Engineer: The target is a polyketide synthase, with this sequence: MTDRTVDVRVSGEDIERWLMERVSYYLETAVGEIDPGVSLAEYGLESVYAFALCGDIEDKLGVTVEPTLVWDVDTVAALTVHLTGLVAELPSA

The starting antibody Fv, numbered sequentially along each chain, is: VH: QVQLVQSGAEVKKPGASVKVSCKASGYTFTKGSINWVRQAPGQGLEWMGEISAATGFAYYDEKFQGRVTMTRDTSISTAYMELSRLRSDDTAVYYCARLRSSVKRSDDYWGQGTTVTVSS VL: DIQMTQSPSFLSASVGDRVTITCRASQSISNYLAWYQQKPEKAPKRLIYKASTLQSGVPSRFSGSGSGTEFTLTISSLQPEDFATYYCQQYSSYPLTFGQGTKLEIK

The predicted pose of the binder on its target:
Amino acid sequence: MTDRTVDVRVSGEDIERWLMERVSYYLETAVGEIDPGVSLAEYGLESVYAFALCGDIEDKLGVTVEPTLVWDVDTVAALTVHLTGLVAELPSA
Amino acid sequence: QVQLVQSGAEVKKPGASVKVSCKASGYTFTKGSINWVRQAPGQGLEWMGEISAATGFAYYDEKFQGRVTMTRDTSISTAYMELSRLRSDDTAVYYCARLRSSVKRSDDYWGQGTTVTVSS
Amino acid sequence: DIQMTQSPSFLSASVGDRVTITCRASQSISNYLAWYQQKPEKAPKRLIYKASTLQSGVPSRFSGSGSGTEFTLTISSLQPEDFATYYCQQYSSYPLTFGQGTKLEIK
Repeated sequence: MTDRTVDVRVSGEDIERWLMERVSYYLETAVGEIDPGVSLAEYGLESVYAFALCGDIEDKLGVTVEPTLVWDVDTVAALTVHLTGLVAELPSA
Repeated sequence: QVQLVQSGAEVKKPGASVKVSCKASGYTFTKGSINWVRQAPGQGLEWMGEISAATGFAYYDEKFQGRVTMTRDTSISTAYMELSRLRSDDTAVYYCARLRSSVKRSDDYWGQGTTVTVSS
Repeated sequence: DIQMTQSPSFLSASVGDRVTITCRASQSISNYLAWYQQKPEKAPKRLIYKASTLQSGVPSRFSGSGSGTEFTLTISSLQPEDFATYYCQQYSSYPLTFGQGTKLEIK
């Protein structure tokens, strides 16, 4: 048991912020133009960028995801919830 | 028709907390993040933070970090902003707003504002 | 944080005048700049987003221009109902930030 007040594990808030920045990058827009509850398909996210985003997720979070994840889950909000769960299942260092 | 309706005016003493509510209607609440913006008397607009209605995660301007908490209840389509350890320079009108455009709607929507007065 | 600086802070003009308000960002925000109008005791209303795109229902006498760090709002022929305070806002990155405002009074 640790007695520390700081959790070094990436938080859901950090994941959501990061995803908003990455998605806005791929959509060639800004975080203020997109909403985490709106479908990425509605924003017109192209398949090549959805696939690239999966790679970014694996690199950033150290998780393994299916290349279809972004299509299957379809919003930043749903991605955040899913990824927070995957990060929570990672082995402790 | 999109509407944001805020709770009524508050008078508080320094050191107290205030919690302002913002009830949304006319759109899918989880598809519209809520921003909180305040305006001190005679001053400009100051962005405080934003809550994702879908996840409940919030982002705060650093100057409010540690004193502000933004929450929401999706069952009643309501967002909340709580500011603690109030001081006299927190006297302001507090607005909730839906500022993000969507593919189908680009309009912004604002609550009517909630006046919070902090005085001894 | 991206600081937004407006000029002038105060402007007095007559009906029919052309007025210009400027906004400078402390770093590039591309075109992710909005202009808001606020009348006394009212919530703000967005007039322009993406630097130059008019919101639906906004009169064509309003226009915006600029990109990067320098932006302008122009009212081509000032009307009595344009008496208000105007704010620019960047939404390129968190935290979102407003300019300090420009109060426009009608002579």

Analyst: All structures and outcomes here are predictions, not measurements, and real binding may differ.

Engineer: What does VH K31R do in CDR-H1?

Analyst: It is predicted to leave binding about the same, so lysine stays. Both side chains rest against target V38, and arginine adds a salt bridge to target E42. Meanwhile, VH S52 loses its hydrogen bond to target E16 and VH R100 stops packing against target I34, which may cancel the gain.

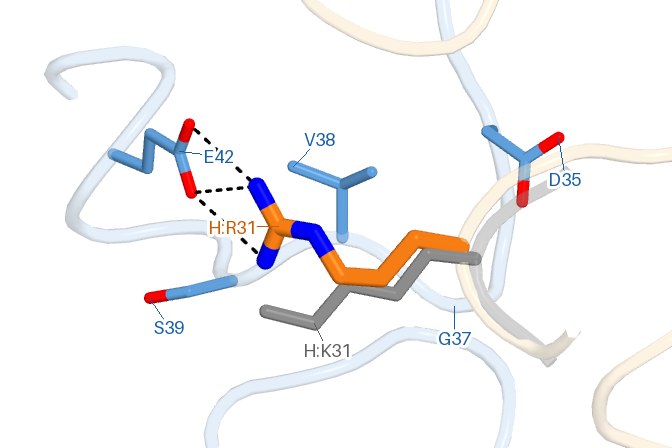
VH K31R is shown with the old side chain in gray, the new one in orange, and target residues, including V38 and E42, in blue. Only one of the repeated predictions is pictured each time, with dashes for its possible hydrogen bonds; a bond that most other predictions lack is treated as absent in the text.

Engineer: And VL Y32Q, in CDR-L1?

Analyst: That swap is expected to reduce affinity. Tyrosine hydrogen-bonds to the backbone of target E28 and lies against target T29, A30 and E33. The glutamine variant has no reliable pose, but a thin, flexible amide probably cannot cover that surface as the ring does.

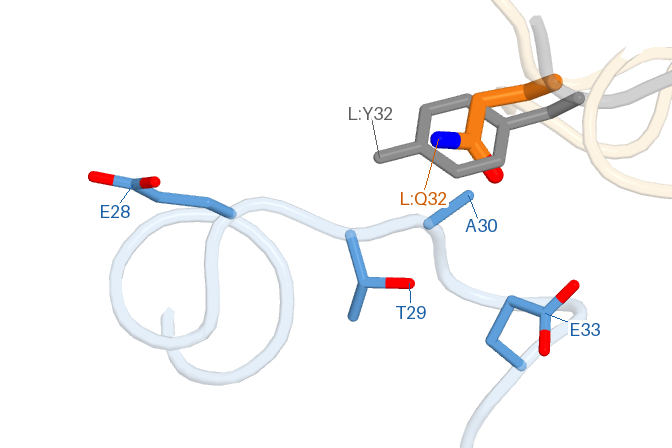
VL Y32Q is shown beside target E28, T29, A30 and E33.

Engineer: How does VH K31D fare?

Analyst: It is predicted to strengthen binding greatly, and this variant becomes the working design. Aspartate keeps the contact with target V38, and its backbone now hydrogen-bonds to that of target G37. Target D35 trades its hydrogen bonds with VH S33 for a salt bridge with VH R98, while VL Y94 gains contact with target E21 and VH F57 loses it with target E16. Removing a positive charge seems odd against an acidic target, so the benefit may come from the way the interface resettles.

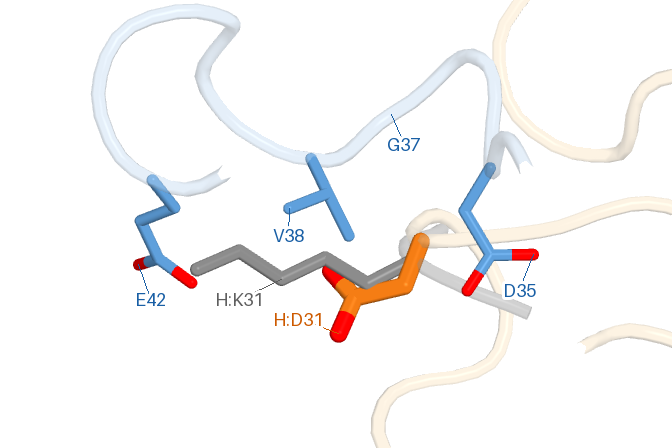
VH K31D appears with target D35, G37, V38 and E42.

Engineer: What about VH Y59M, in CDR-H2?

Analyst: It is computed to be favorable and joins VH K31D in the working design. Methionine leans on target R17 just as tyrosine does, and VL Y94 gives up its contact with target E21. A flexible, nonpolar chain may suit the arginine's hydrocarbon stem, though the contacts don't explain the gain.

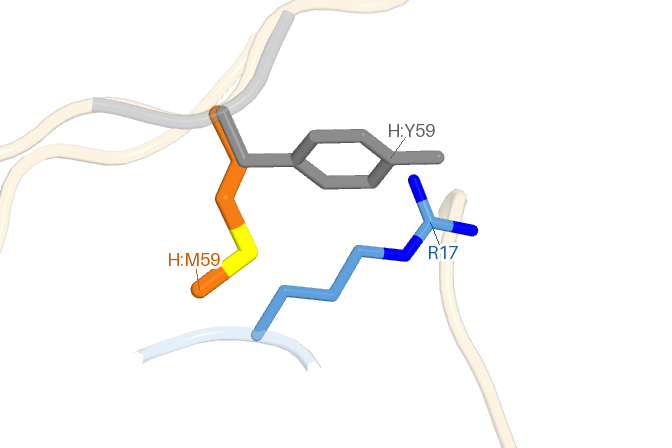
VH Y59M is drawn next to target R17.

Engineer: What happens with VL L96Y, in CDR-L3?

Analyst: It is predicted to weaken binding sharply. Leucine only grazes target V31, and with tyrosine the binding arrangement becomes uncertain. A light contact need not mean spare room, and the larger ring may crowd its neighbors.

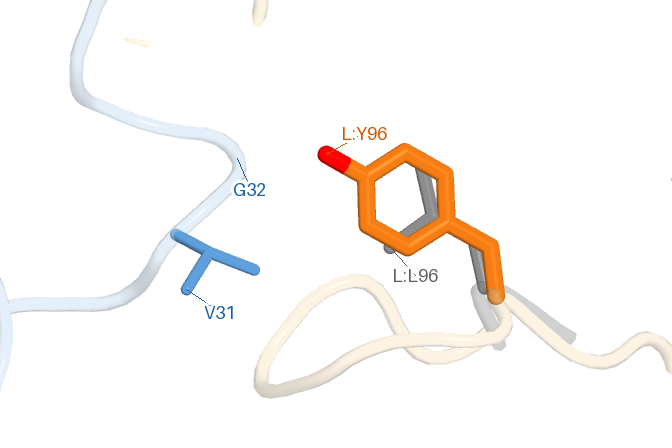
VL L96Y is shown near target V31 and G32.

Engineer: And VL Y94W, in the same loop?

Analyst: It is expected to reduce affinity greatly. Tyrosine sits against target R17 and V31 and makes a backbone hydrogen bond with that arginine. Tryptophan keeps the packing and reaches target M20, but loses the bond. Elsewhere, VH S102 meets target Y43, while the backbone bond between VL S92 and target V31 disappears. The extra packing seems a poor trade for those hydrogen bonds.

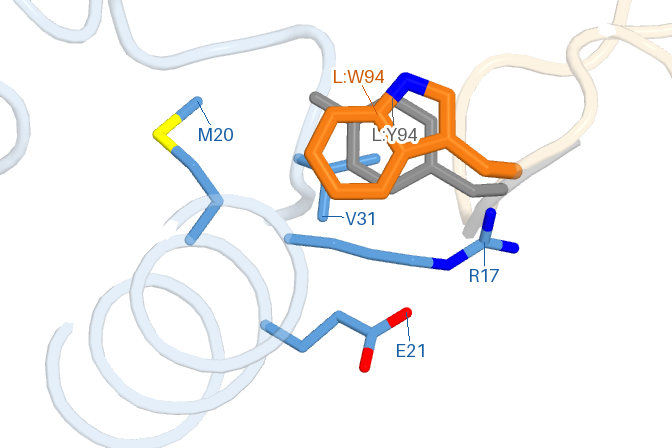
VL Y94W appears among target R17, M20, E21 and V31.

Engineer: What does VL Y94Q give?

Analyst: This swap is computed to be highly unfavorable. No dependable pose emerges to compare with tyrosine's hold on target R17 and V31. Glutamine can form hydrogen bonds, but presumably lacks the flat surface that fits there.

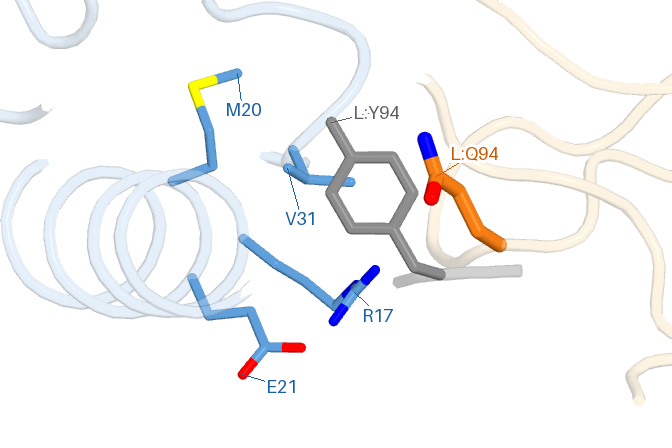
VL Y94Q is drawn with target R17, M20, E21 and V31.

Engineer: How about VH S52R, in CDR-H2?

Analyst: It is predicted to weaken binding substantially. Serine hydrogen-bonds to target E16. Arginine could in principle pair with that acid, yet the variant cannot be placed with confidence. The likely difficulty is fitting a long side chain where a short one already reaches.

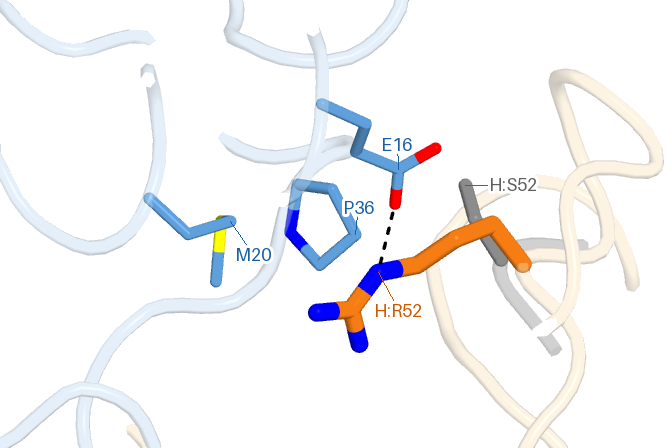
VH S52R is shown with target E16, M20 and P36.

Engineer: What comes of VL Y91W, in CDR-L3?

Analyst: It is expected to reduce affinity markedly. Either ring lies against target G32 and E33, and the backbone bond to that glycine survives. VH S101 gains contact with target E33, but VH R100 and VL S92 lose their hydrogen bonds to the backbones of target I34 and V31, respectively. The bulkier ring may keep its own contacts at its neighbors' expense.

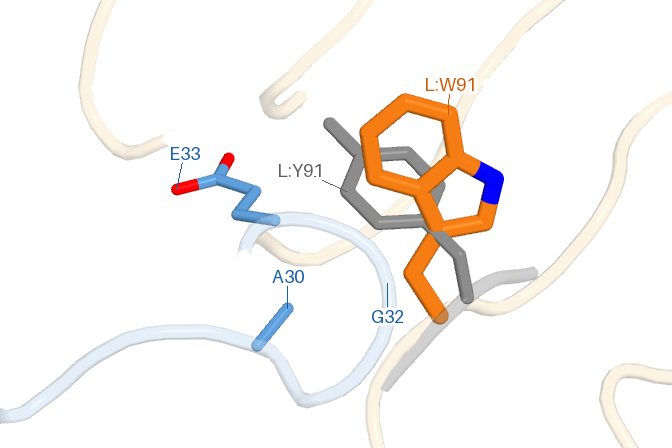
VL Y91W appears beside target A30, G32 and E33.

Engineer: And VL Y94V?

Analyst: Valine is computed to be strongly unfavorable. Its placement is uncertain, but it is probably too short to span target R17 and V31 as tyrosine does, despite being hydrophobic.

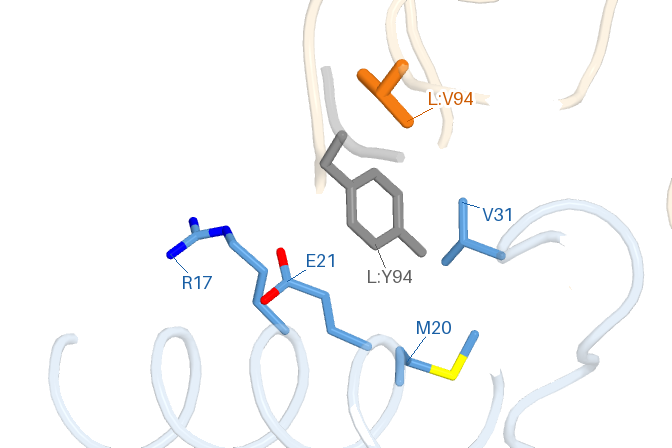
VL Y94V is shown against target R17, M20, E21 and V31.

Engineer: What about VL Y94T?

Analyst: It is predicted to weaken binding greatly, and yields no trustworthy pose. Threonine has a hydroxyl, as tyrosine does, but is shaped like valine, so it likely also falls short of the ring's contacts with target R17 and V31.

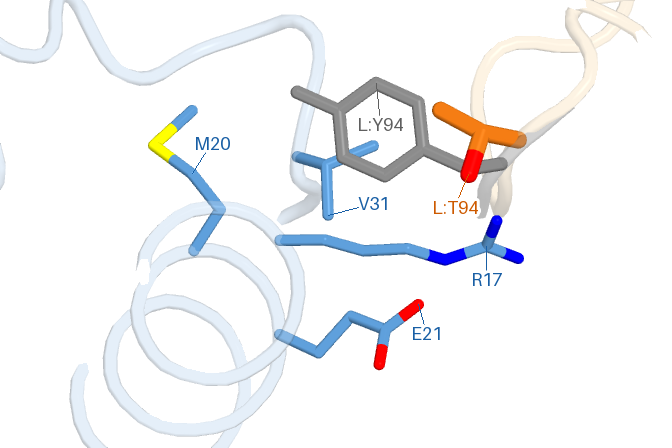
VL Y94T is laid onto the earlier design's pose, with target R17, M20, E21 and V31.

Engineer: How does VL Y94K compare?

Analyst: Lysine is expected to reduce affinity steeply, so tyrosine stays. The new contacts cannot be read reliably. A positive charge near target R17 may hurt, but the common thread at this position seems to be losing tyrosine's particular fit.

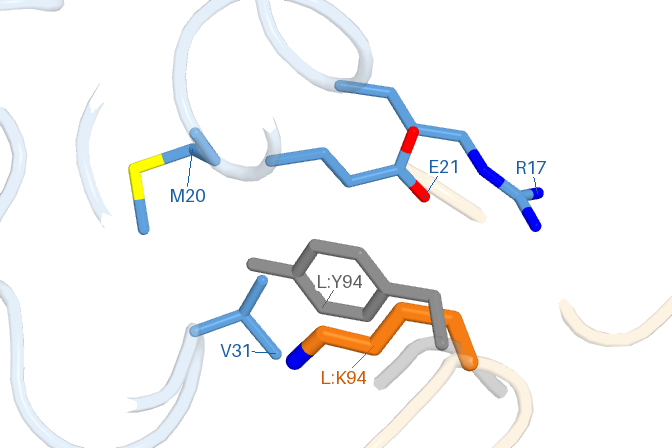
VL Y94K is overlaid on the earlier design's pose, near target R17, M20, E21 and V31.

Engineer: What does VH S101N do in CDR-H3?

Analyst: It is computed to be roughly neutral, and the working design keeps serine. A backbone-to-backbone hydrogen bond with target G32 gives way to one from asparagine to the same glycine's backbone. One bond apparently stands in for the other.

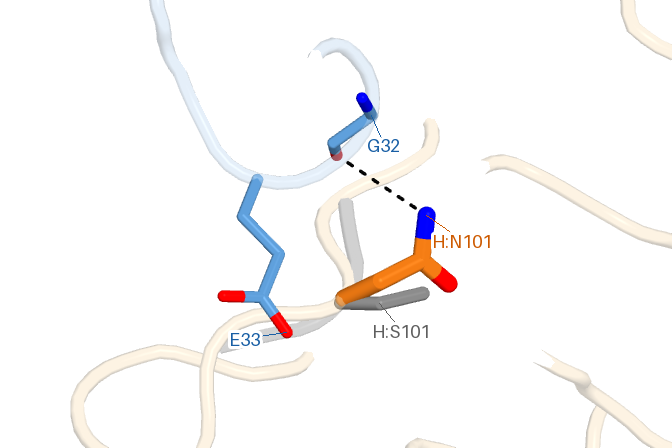
VH S101N is drawn beside target G32 and E33.

Engineer: And VH F57K, in CDR-H2?

Analyst: That is predicted to weaken binding severely. Phenylalanine covers a helical patch formed by target G12, E13 and T80, whereas the lysine variant finds no convincing pose. Despite the nearby acids, this patch seems to value a ring's packing over a complementary charge.

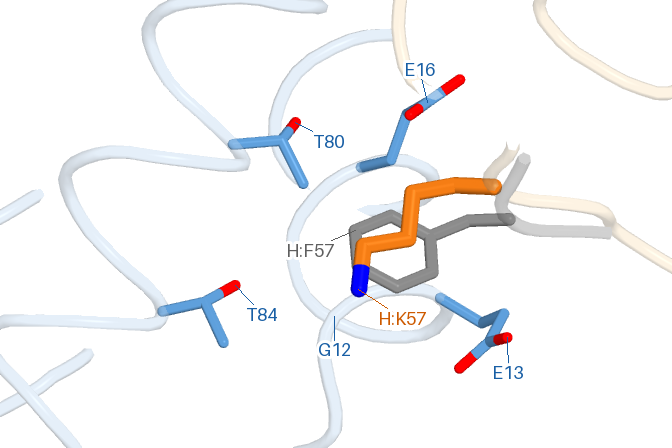
VH F57K appears with target G12, E13, E16, T80 and T84.

Engineer: What is the effect of VL Y32L?

Analyst: It is computed to be very unfavorable, with the geometry left unresolved. Leucine's side chain cannot replace the hydrogen bond to the backbone of target E28. Together with VL Y32Q, this suggests that neither polarity nor hydrophobicity alone matches tyrosine along target T29, A30 and E33.

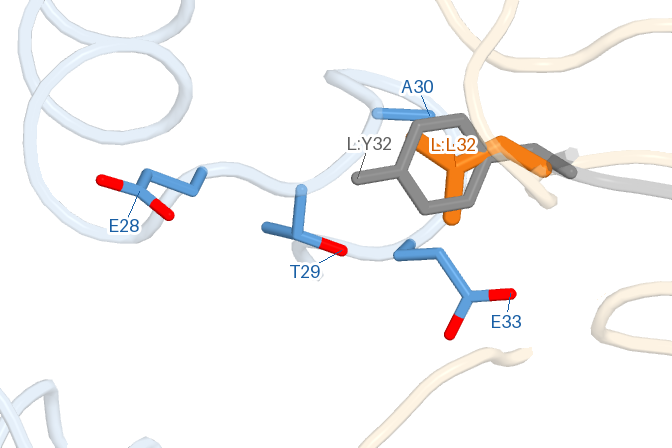
VL Y32L is shown alongside target E28, T29, A30 and E33.

Engineer: How does VH R100S, in CDR-H3, turn out?

Analyst: It is expected to enhance affinity and is carried into the working design. Arginine hydrogen-bonds to the backbone of target I34 and rests on target I34 and D35. Serine instead hydrogen-bonds directly to target D35. A compact donor may fit this loop more easily, with less flexibility to lose on binding.

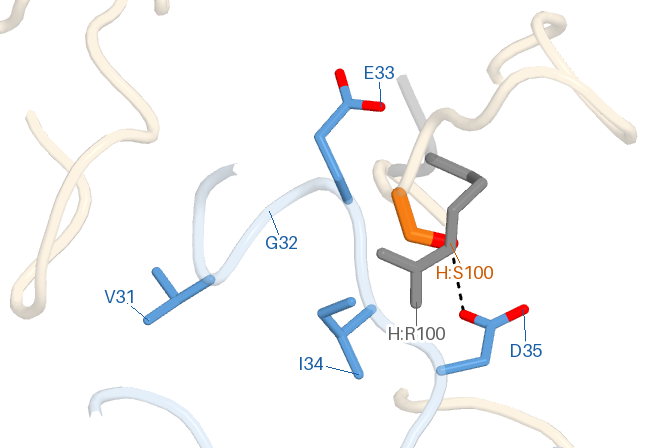
VH R100S is drawn with the target stretch from V31 to D35.

Engineer: And its neighbor, VH L99S?

Analyst: This swap is predicted to weaken binding greatly, so leucine stays. Leucine has no consistent contact with the target, and serine merely brushes target G32, but VL Y91 loses a hydrogen bond to target E33. Leucine may therefore support the binding loops from within the antibody.

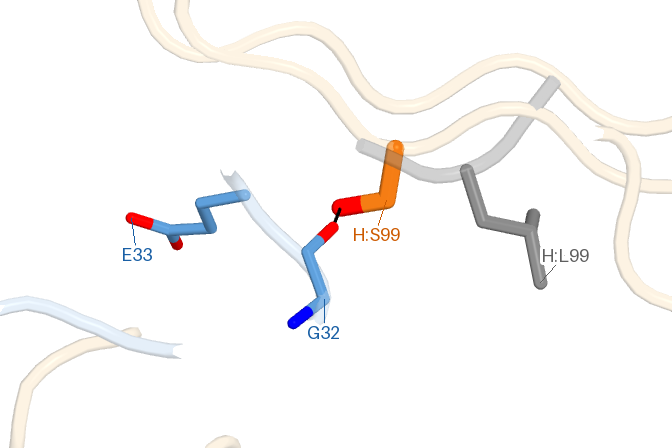
VH L99S appears near target G32 and E33.

Engineer: Which design ranks highest overall?

Analyst: The one combining VH K31D, Y59M and R100S. Its interface is confidently modelled, and it is predicted to bind far more strongly than the start. Its sequence is: VH: QVQLVQSGAEVKKPGASVKVSCKASGYTFTDGSINWVRQAPGQGLEWMGEISAATGFAMYDEKFQGRVTMTRDTSISTAYMELSRLRSDDTAVYYCARLSSSVKRSDDYWGQGTTVTVSS VL: DIQMTQSPSFLSASVGDRVTITCRASQSISNYLAWYQQKPEKAPKRLIYKASTLQSGVPSRFSGSGSGTEFTLTISSLQPEDFATYYCQQYSSYPLTFGQGTKLEIK

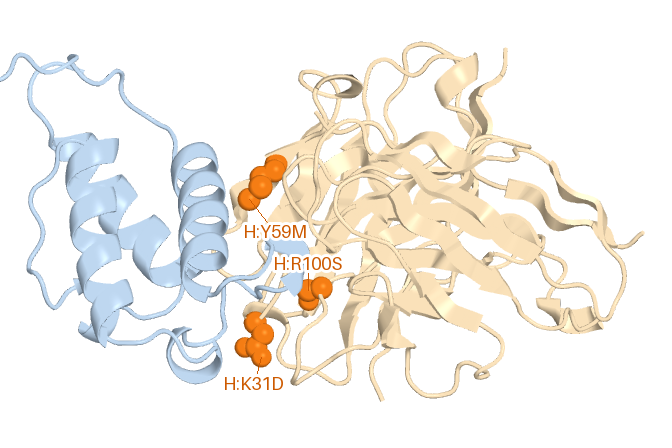
The whole final complex shows the target in pale blue, the binder in pale orange, and the side chains that differ from the start as orange spheres.

Engineer: So what does this target want from a binder?

Analyst: The predictions favor keeping aromatic side chains of a particular size: VL Y32 along target E28 to A30, VL Y91 on target G32 and E33, VL Y94 against target R17 and V31, and VH F57 over target G12, E13 and T80.

For the target's acids, they mostly favor small hydrogen-bond donors: VH S52 and T55 at target E16, VH S100 at target D35, and VH S101 at target E33, with asparagine tolerated at VH 101. VH R98 supplies a salt bridge to target D35. They also prefer aspartate at VH 31, beside target G37 and V38, and methionine at VH 59, against target R17.

They disfavor enlarging the CDR-L3 residues VL Y91, Y94 or L96, trading contact rings for nonaromatic side chains, and replacing VH L99 with a small polar residue. Nor do they reward adding arginine or lysine simply because the target is acidic, since fit appears to matter more here than charge.